Student: A phenylalanine sits on a helix of the target, a GrpB family protein, just where a nanobody's CDR2 meets it.

The target sequence: MKQVMIVPYDSIWQHLYIGEKKRVLQKLKNISGIHHIGSTAVPGMDARATIDIAVEVKRDIEALELAELGYYLICQEPRYKVYATKDHQFHLFVYNEADEELLKRIKLRDYFRTFSSERDRYSTFKWELARIYPFDFSSYKRARDIFLTVVEVKAMNWNELSEIQKLG

The starting nanobody: QVKLQQSGGGLVQPGGSLRLSCAASESISDTDSMGWYRQAPGNQRELVATIFFGVFKNYADSVKGRFTISRDNAKNTVYLQMNNLEPGDTAVYYCNLVRFYSRGRYDDYWGQGTQVTVSS

The two are predicted to dock like this:
């Protein structure tokens, strides 16, 4: 039974994303957007060390092309597919262009990038969940998802126009 | 050092109710995790309930709908309201406080334990 493993933020995560982004874009031609998402996309956020990458496509990516990159399907949802490398170092989320759920994930990422107190609260919560559910990833994920639902409300209500006007 | 003083507990008939209290010797931070664990003879200590950030509550499946964890910050106290008690709830109940620091480090504090016995 694999342990739920949270680690302190590691700046290598941004470099890993940049390298994998180049590799993906060199091989896959129908990508109209690519994003670093999830906790490793937020400087200073402690996380499980899996690099989450979202791609936006006009047409689905063929499994053979993904297999040539070392990606295998691990989850299929109505709005997206998730592929992973064998070691789970990278997860690739394949969305239709401008998908509403993807836009929420990007907004959530940007919210955590903007508000360090919220970032630190989520980091601490993940450590707590790993403490109480060290070998029960299902319970860990369920509790984490409930927490994230609350934060999503804050992120979607966040008035980004006010921040843009200050910079502008 | 945070000290945790427990009160409540005792003997109760099936279907009865008890309220456990746990007072901390210091102010409880919003980022402190507080919880209740229990240990019956011959068993490992098991999670009963936690409360984090004052609002995020987790319960063991065996107590959902019957037990409620709550927190009074003014009194630095956490409570466990136990309703519809069953003989399987018989155990020593321990209060727990976890104080997080950077990089996932934490201090772990435990109360002295209080016996809850449910028998007809």
């Amino acid at each position: 039974m694999k342990q739920v493993m949270i680690v302190p933020y590691d700046s290598i995560w941004q470099h890993l994303y940049i390298g994998e982004k180049k590799r993906v874009l060199q091989k896959l031609k129908n990508i109209s957007g690519i994003h670093h998402i999830g906790s490793t996309a937020v400087p200073g956020m402690d996380a499980r060390a899996t690099i989450d990458i979202a791609v936006e496509v006009k047409r689905d990516i063929e499994a053979l092309e993904l297999a040539e990159l070392g990606y295998y399907l691990i989850c299929q949802e109505p709005r997206y597919k998730v592929y992973a490398t064998k070691d789970h170092q990278f997860h690739l989320f394949v969305y239709n262009e401008a998908d509403e759920e993807l836009l929420k994930r990007i907004k959530l990422r940007d919210y955590f990038r903007t508000f360090s107190s919220e970032r630190d609260r989520y980091s601490t919560f993940k450590w707590e969940l790993a403490r109480i559910y060290p070998f029960d990833f299902s319970s860990y994920k369920r509790a984490r998802d409930i927490f994230l639902t609350v934060v999503e409300v804050k992120a979607m209500n966040w008035n980004e126009l006010s921040e843009i006007q200050k910079l502008g | 050092q945070v000290k945790l003083q427990q009160s409540g507990g005792g003997l109760v008939q099936p279907g009865g109710s008890l309220r456990l209290s746990c007072a901390a010797s210091e102010s409880i931070s919003d980022t402190d995790s507080m919880g209740w664990y229990r240990q019956a003879p011959g068993n490992q200590r098991e999670l009963v309930a936690t409360i984090f950030f004052g609002v995020f509550k987790n319960y063991a499946d065996s107590v959902k709908g019957r037990f409620t964890i709550s927190r009074d910050n003014a009194k630095n106290t956490v409570y466990l309201q136990m309703n519809n008690l069953e003989p399987g709830d018989t155990a020593v109940y321990y209060c727990n406080l976890v104080r997080f620091y950077s990089r996932g480090r934490y201090d772990d504090y435990w109360g002295q334990g209080t016996q809850v016995t449910v028998s007809s």

Tutor: That is the target's F125, with R121, T124, E128 and R131 along the same helix. Numbering runs sequentially along each chain, without an antibody scheme. All structures and outcomes here are computed, with no experimental check.

Student: Take F53L with F100W. The binder's F53, in CDR2, lies against target R121, F125 and F147, and its F100, in CDR3, against T124, W127 and E128.

Tutor: Predicted affinity increases, and this variant becomes the parent. L53 keeps only F147, while W100 adds target R131 and a hydrogen bond to E128. The indole NH, which phenylalanine lacks, may help, though the substitutions aren't separated.

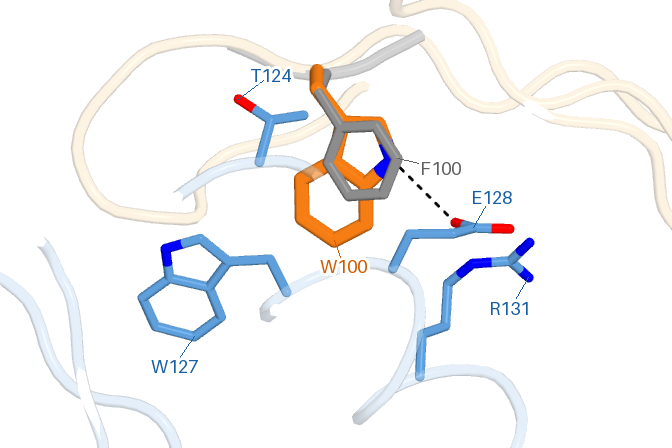
F100W beside target T124, W127, E128 and R131, with the old side chain gray, the new one orange and the target blue. Here and below, any dashes link polar atoms that lie close in one sampled model; the text goes by what most predictions agree on, which may be fewer bonds.

Student: What about S33V, L53N, F56L and V98I? S33 in CDR1 hydrogen-bonds to target E128, L53 touches F147, F56 in CDR2 covers F125 and F147, and V98 in CDR3 meets R131.

Tutor: It is a far poorer predicted binder, with no reliable placement on the target. Weakening the CDR2 cover over the target's phenylalanines could be responsible.

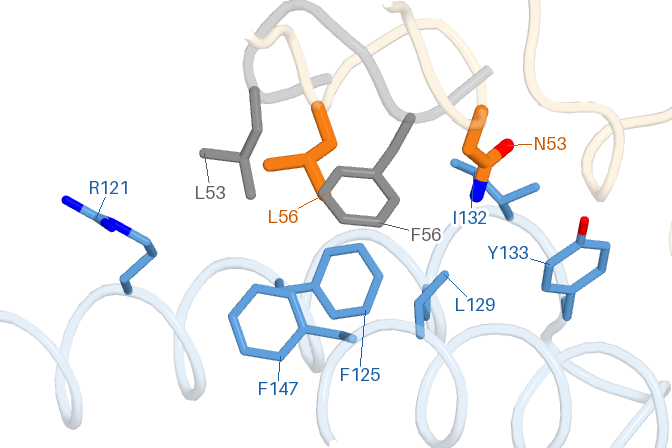
F56L and L53N near target F125 and F147.

Student: And F52K with L53N? F52 in CDR2 rests on target T124, F125 and E128, and L53 on F147.

Tutor: Predicted affinity decreases sharply, and no convincing complex forms. Lysine might seem a partner for E128, but both substitutions bring polar groups to an aromatic patch.

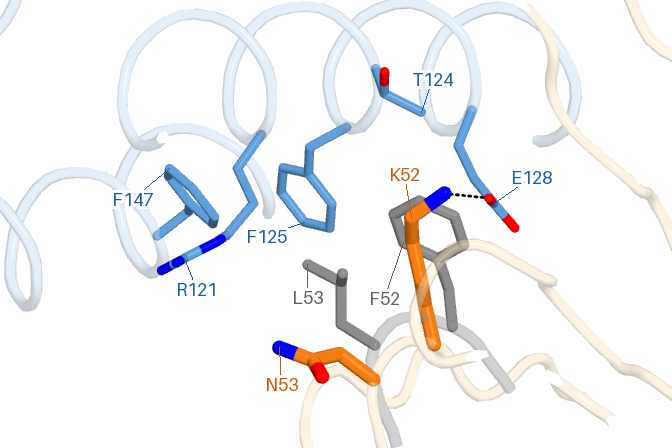
F52K and L53N near target F125, E128 and F147.

Student: Next come D30E, S33W, F56V and N96L. D30 in CDR1 grazes target R121, and N96 in CDR3 grazes R131. S33 bonds to E128, and F56 covers F125 and F147.

Tutor: This falls far behind in the prediction, its docking uncertain. Tryptophan may crowd the serine's place, and valine may be too short to replace F56.

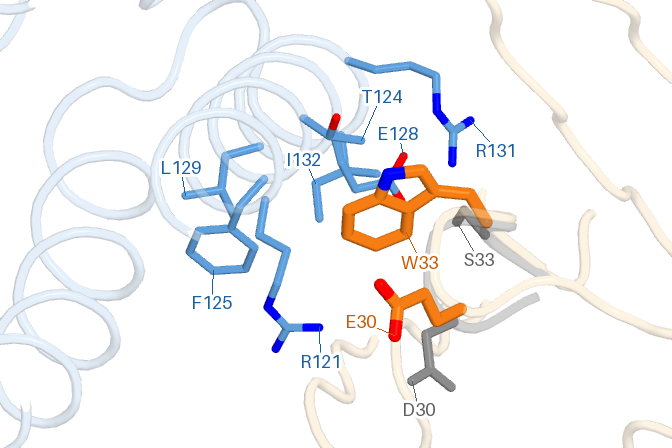
S33W and D30E near target R121, E128 and R131, laid onto the parent's pose.

Student: How do F52I and R103G fare? F52 contacts target T124, F125 and E128, while R103 in CDR3 leans on P8.

Tutor: The pair is predicted to be beneficial and is carried forward. I52 keeps F125 and E128, so that contact needs no ring. G103 only brushes target P8, D46 and W127. Either a snugger fit or a freer loop could explain the gain.

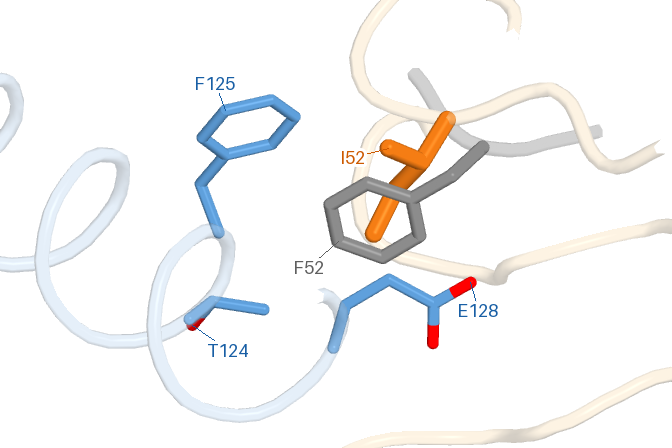
F52I beside target T124, F125 and E128.

Student: Consider D30W, I52V, V98I and Y106G. D30 now forms a salt bridge with target R121, I52 touches F125 and E128, and V98 and Y106, both in CDR3, lie against R131.

Tutor: It is predicted to bind far more weakly, without a dependable pose. Losing both the acidic partner of R121 and the ring beside R131 is a plausible cause.

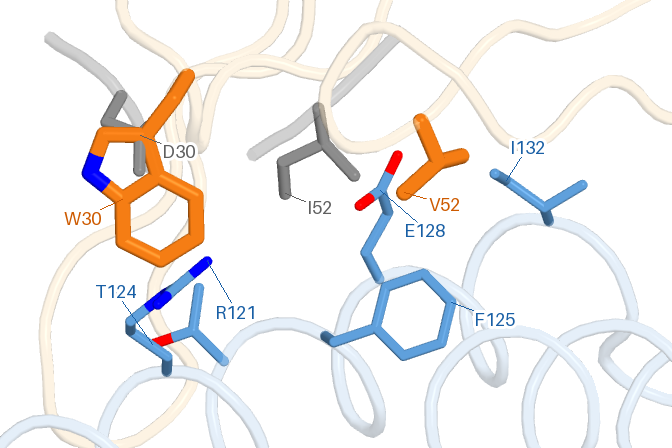
I52V and D30W near target R121, F125 and E128.

Student: What of S29L and T31L in CDR1? S29 has no lasting contact, and T31 touches target T124.

Tutor: They come out behind in the prediction. L29 stays unengaged, while L31 reaches target R121 as well as T124. The contacts don't explain the loss.

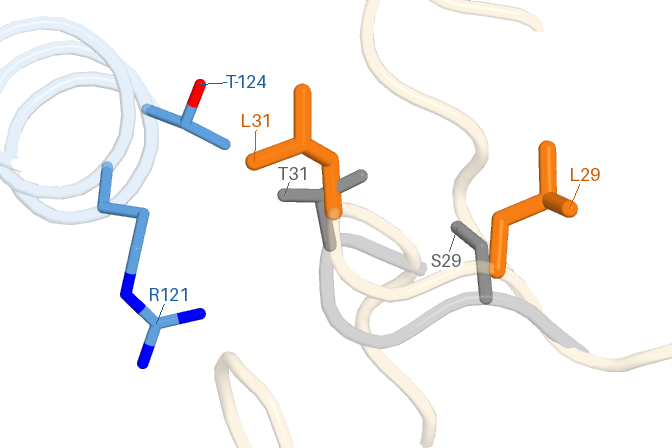
T31L and S29L with target R121 and T124.

Student: And D30G with T50S? D30 pairs with target R121, and T50 in CDR2 skims E128, R131 and I132.

Tutor: Predicted affinity decreases. G30 loses the salt bridge, and S50 skims only I132. The binder's S33 also loses its hydrogen bond and L53 leaves target F147, suggesting that the loops shift.

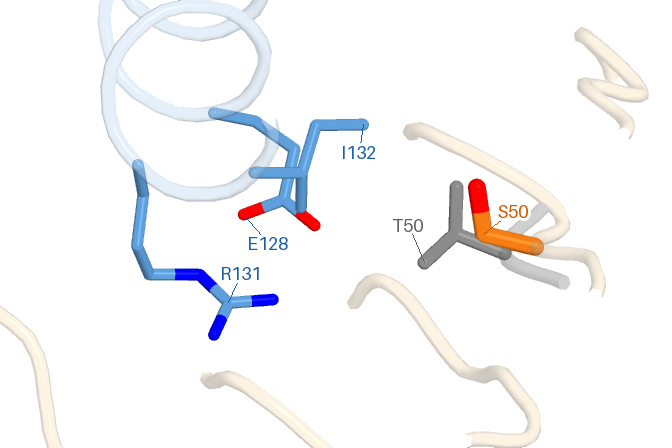
T50S near target E128, R131 and I132.

Student: Suppose T31L comes with S102P. T31 sits on target T124, and S102 in CDR3 makes no consistent contact.

Tutor: That is a poorer predicted binder. L31 hardly reaches T124, and P102 stays unengaged. The binder's D30 salt bridge, S33 hydrogen bond and L53 contact with target F147 all go, perhaps because proline reshapes the loop and shifts the fit.

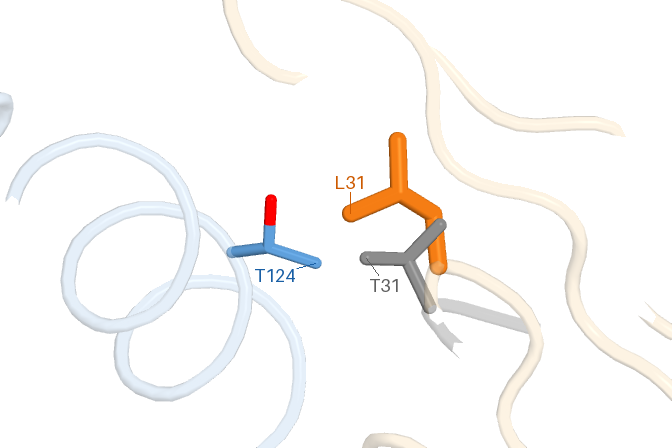
T31L beside target T124.

Student: What about S33A and L53F? In this parent, S33 hydrogen-bonds to target E128 and R131, and L53 contacts R121, F125 and F147.

Tutor: Together they are predicted to be about neutral, so the parent stays. A33 rests against E128, and F53 keeps leucine's partners and adds T124. The serine hydroxyl looks dispensable, unless the ring compensates.

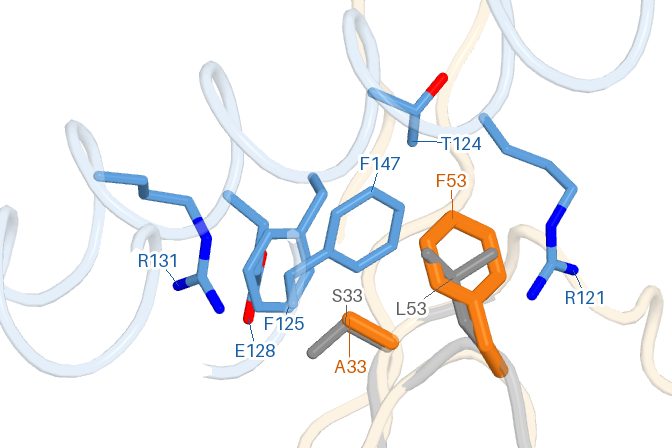
L53F and S33A near target R121, F125, E128 and F147.

Student: Then L53I with Y106I? L53 meets target R121, F125 and F147, and Y106 lies on R131.

Tutor: Predicted affinity drops steeply. I53 keeps those partners, but I106 scarcely reaches R131, and the binder's D30 salt bridge and S33 bond to target E128 disappear. A flat ring may suit arginine better than a branched chain does.

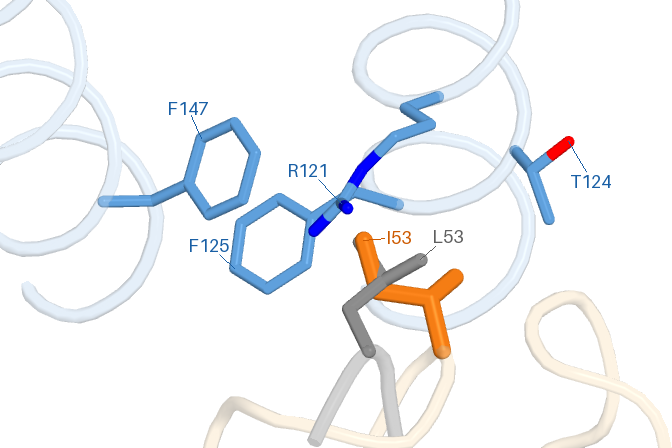
L53I among target R121, T124, F125 and F147.

Student: Take I52K, L53N, G104F and Y106N. I52 and L53 share target F125, G104 in CDR3 brushes D46 and W127, and Y106 contacts R131.

Tutor: The set is predicted to be strongly deleterious, leaving no trustworthy pose. It repeats the lysine and asparagine pairing in CDR2 and removes the tyrosine ring, so the added bulk at 104 can't be judged alone.

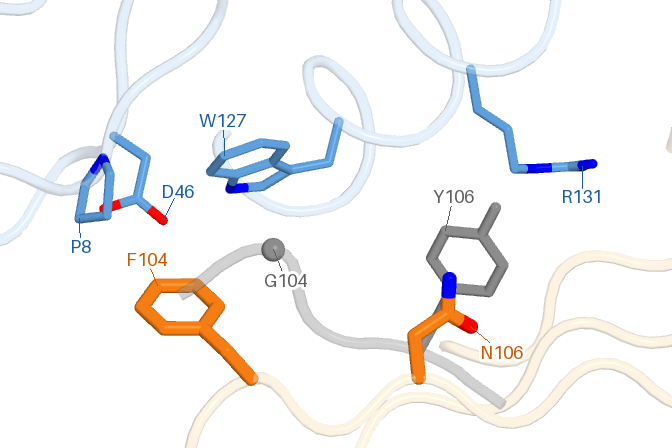
G104F and Y106N near target D46, W127 and R131, laid onto the parent's pose.

Student: Now S29L and T31L with V55E and N58I in CDR2. S29 and V55 have no stable contacts, T31 touches target T124, and N58 touches I132 and Y133.

Tutor: This comes out ahead in the prediction and becomes the parent. E55 forms a salt bridge with target R121, L31 contacts R121 and T124, and I58 lies against Y133. L29 remains unengaged. The two leucines alone were unfavorable, so the gain probably involves the new charge pair, the nonpolar residue at 58, or both.

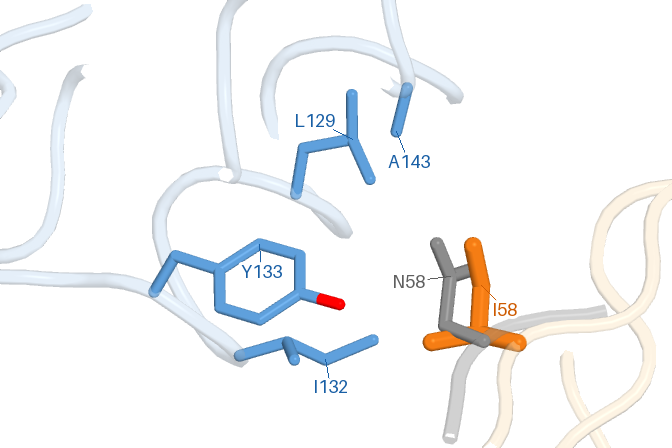
N58I near target L129, I132, Y133 and A143.

Student: How about D30W with F56L? D30 rests against target R121 in a salt bridge, and F56 spans F125, F147 and V150.

Tutor: It is a much poorer predicted binder. W30 still touches R121 but cannot pair with its charge, and L56 retains only F125. Either loss could matter.

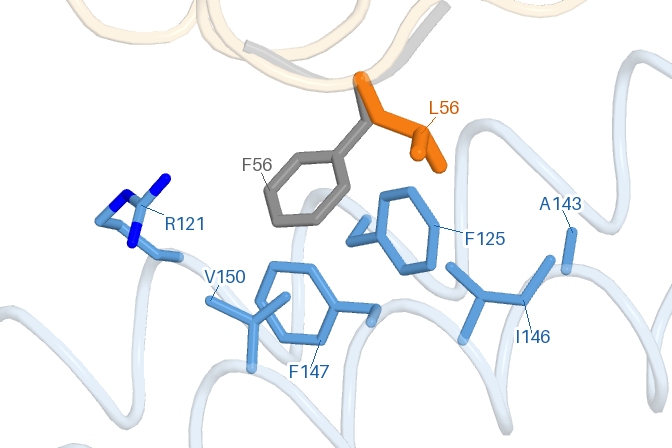
F56L near target F125, F147 and V150.

Student: And D30I, L31G, S33A and W100F? D30 pairs with target R121, L31 touches R121 and T124, and S33 touches E128. W100 lies along T124, W127, E128 and R131, hydrogen-bonding to E128.

Tutor: The variant is predicted to bind more weakly. I30 disengages, G31 barely reaches T124, and A33 keeps E128. F100 gives up R131 and the hydrogen bond. The binder's N96 and V98 pick up R131, apparently without making up the difference.

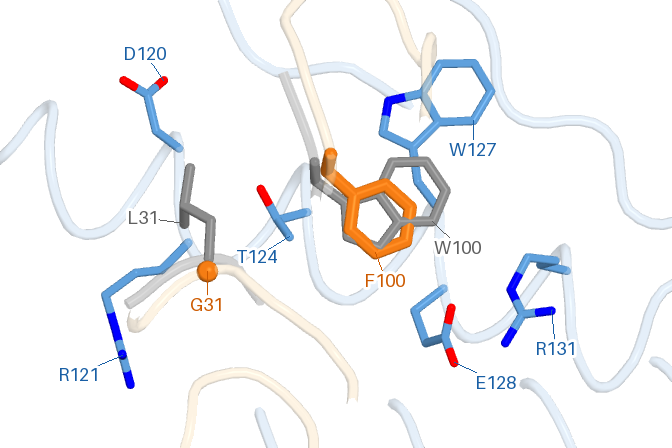
W100F and L31G near target R121, T124, W127, E128 and R131.

Student: What happens with L53S and G103M? L53 contacts target R121, T124, F125 and F147, while G103 skims P8, D46 and W127.

Tutor: Predicted affinity decreases greatly. M103 settles on P8, but S53 loses both phenylalanines, and the binder's F56 slips off target V150. Serine is probably too small and polar for this patch, though methionine may contribute.

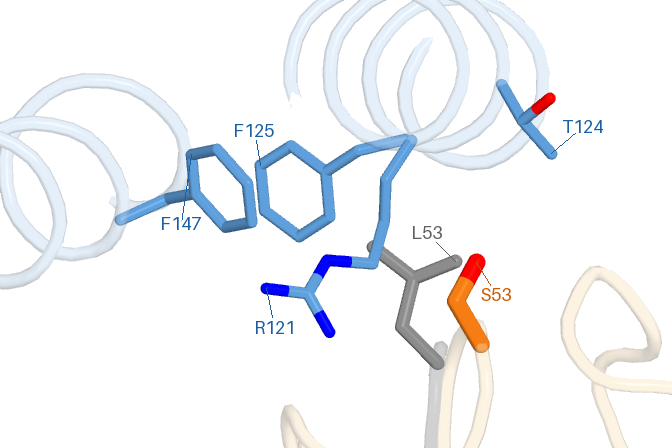
L53S near target R121, T124, F125 and F147.

Student: Consider I52R and L53I. I52 touches target F125 and E128, and L53 touches R121, T124, F125 and F147.

Tutor: They come out behind in the prediction. R52 keeps F125, forms a salt bridge with E128, and hydrogen-bonds to T124 and the R121 backbone. Yet I53 merely grazes R121, and the binder's E55 loses its salt bridge. The new polar bonds seem not to repay those losses.

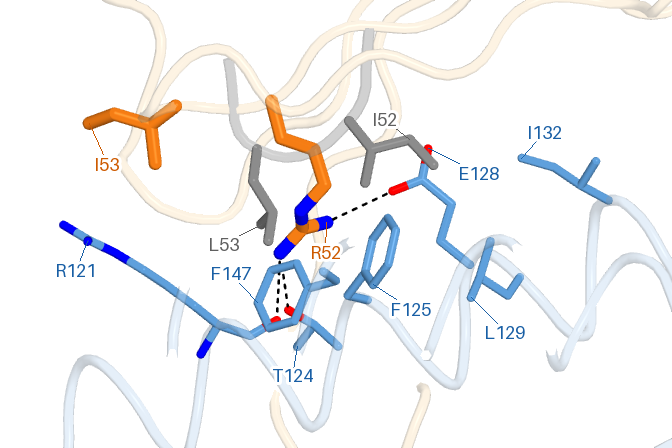
I52R and L53I near target R121, T124, F125, E128 and F147.

Student: And F56D with Y106Q? F56 covers target F125, F147 and V150, and Y106 rests on R131.

Tutor: The pair is predicted to be severely deleterious. D56 loses V150 and puts a charge against the two phenylalanines, probably at a cost in shed water. Q106 makes only glancing contact with R131.

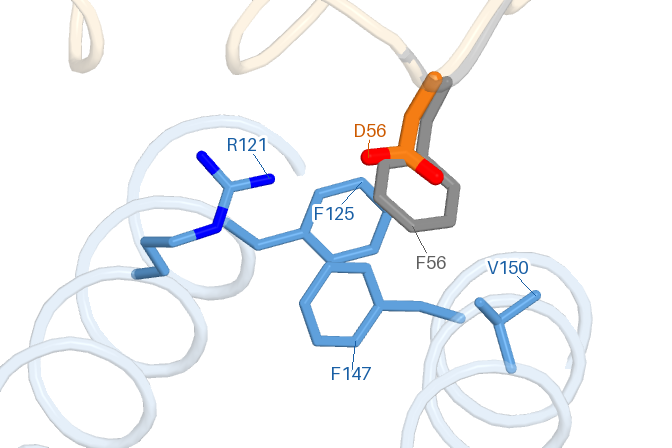
F56D near target R121, F125, F147 and V150.

Student: Which design is best overall?

Tutor: The one carrying S29L, T31L, F52I, F53L, V55E, N58I, F100W and R103G. It is a far better predicted binder than the start, with a confidently modelled interface.

Its sequence: QVKLQQSGGGLVQPGGSLRLSCAASESILDLDSMGWYRQAPGNQRELVATIILGEFKIYADSVKGRFTISRDNAKNTVYLQMNNLEPGDTAVYYCNLVRWYSGGRYDDYWGQGTQVTVSS

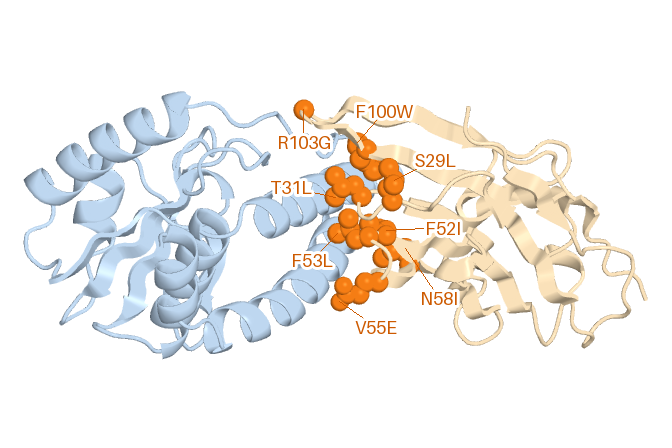
The final complex, with the target pale blue, the binder pale orange and side chains that differ from the start as orange spheres.

Student: What does this target want from a binder?

Tutor: The predictions favor nonpolar CDR2 side chains over the target's F125, F147 and V150: isoleucine at 52, leucine or phenylalanine at 53, and phenylalanine at 56. Binder acids at 30 and 55 suit target R121, and isoleucine at 58 suits Y133. In CDR3, they favor tryptophan at 100, bonded to target E128, and tyrosine at 106 against R131. The framework's Y37 also hydrogen-bonds to R131, though it is never varied.

They disfavor polar or charged residues at 52, 53 and 56, bulk at 33, and loss of the acid at 30 or the rings at 56 and 106. Since the substitutions come in groups, each preference is an inference.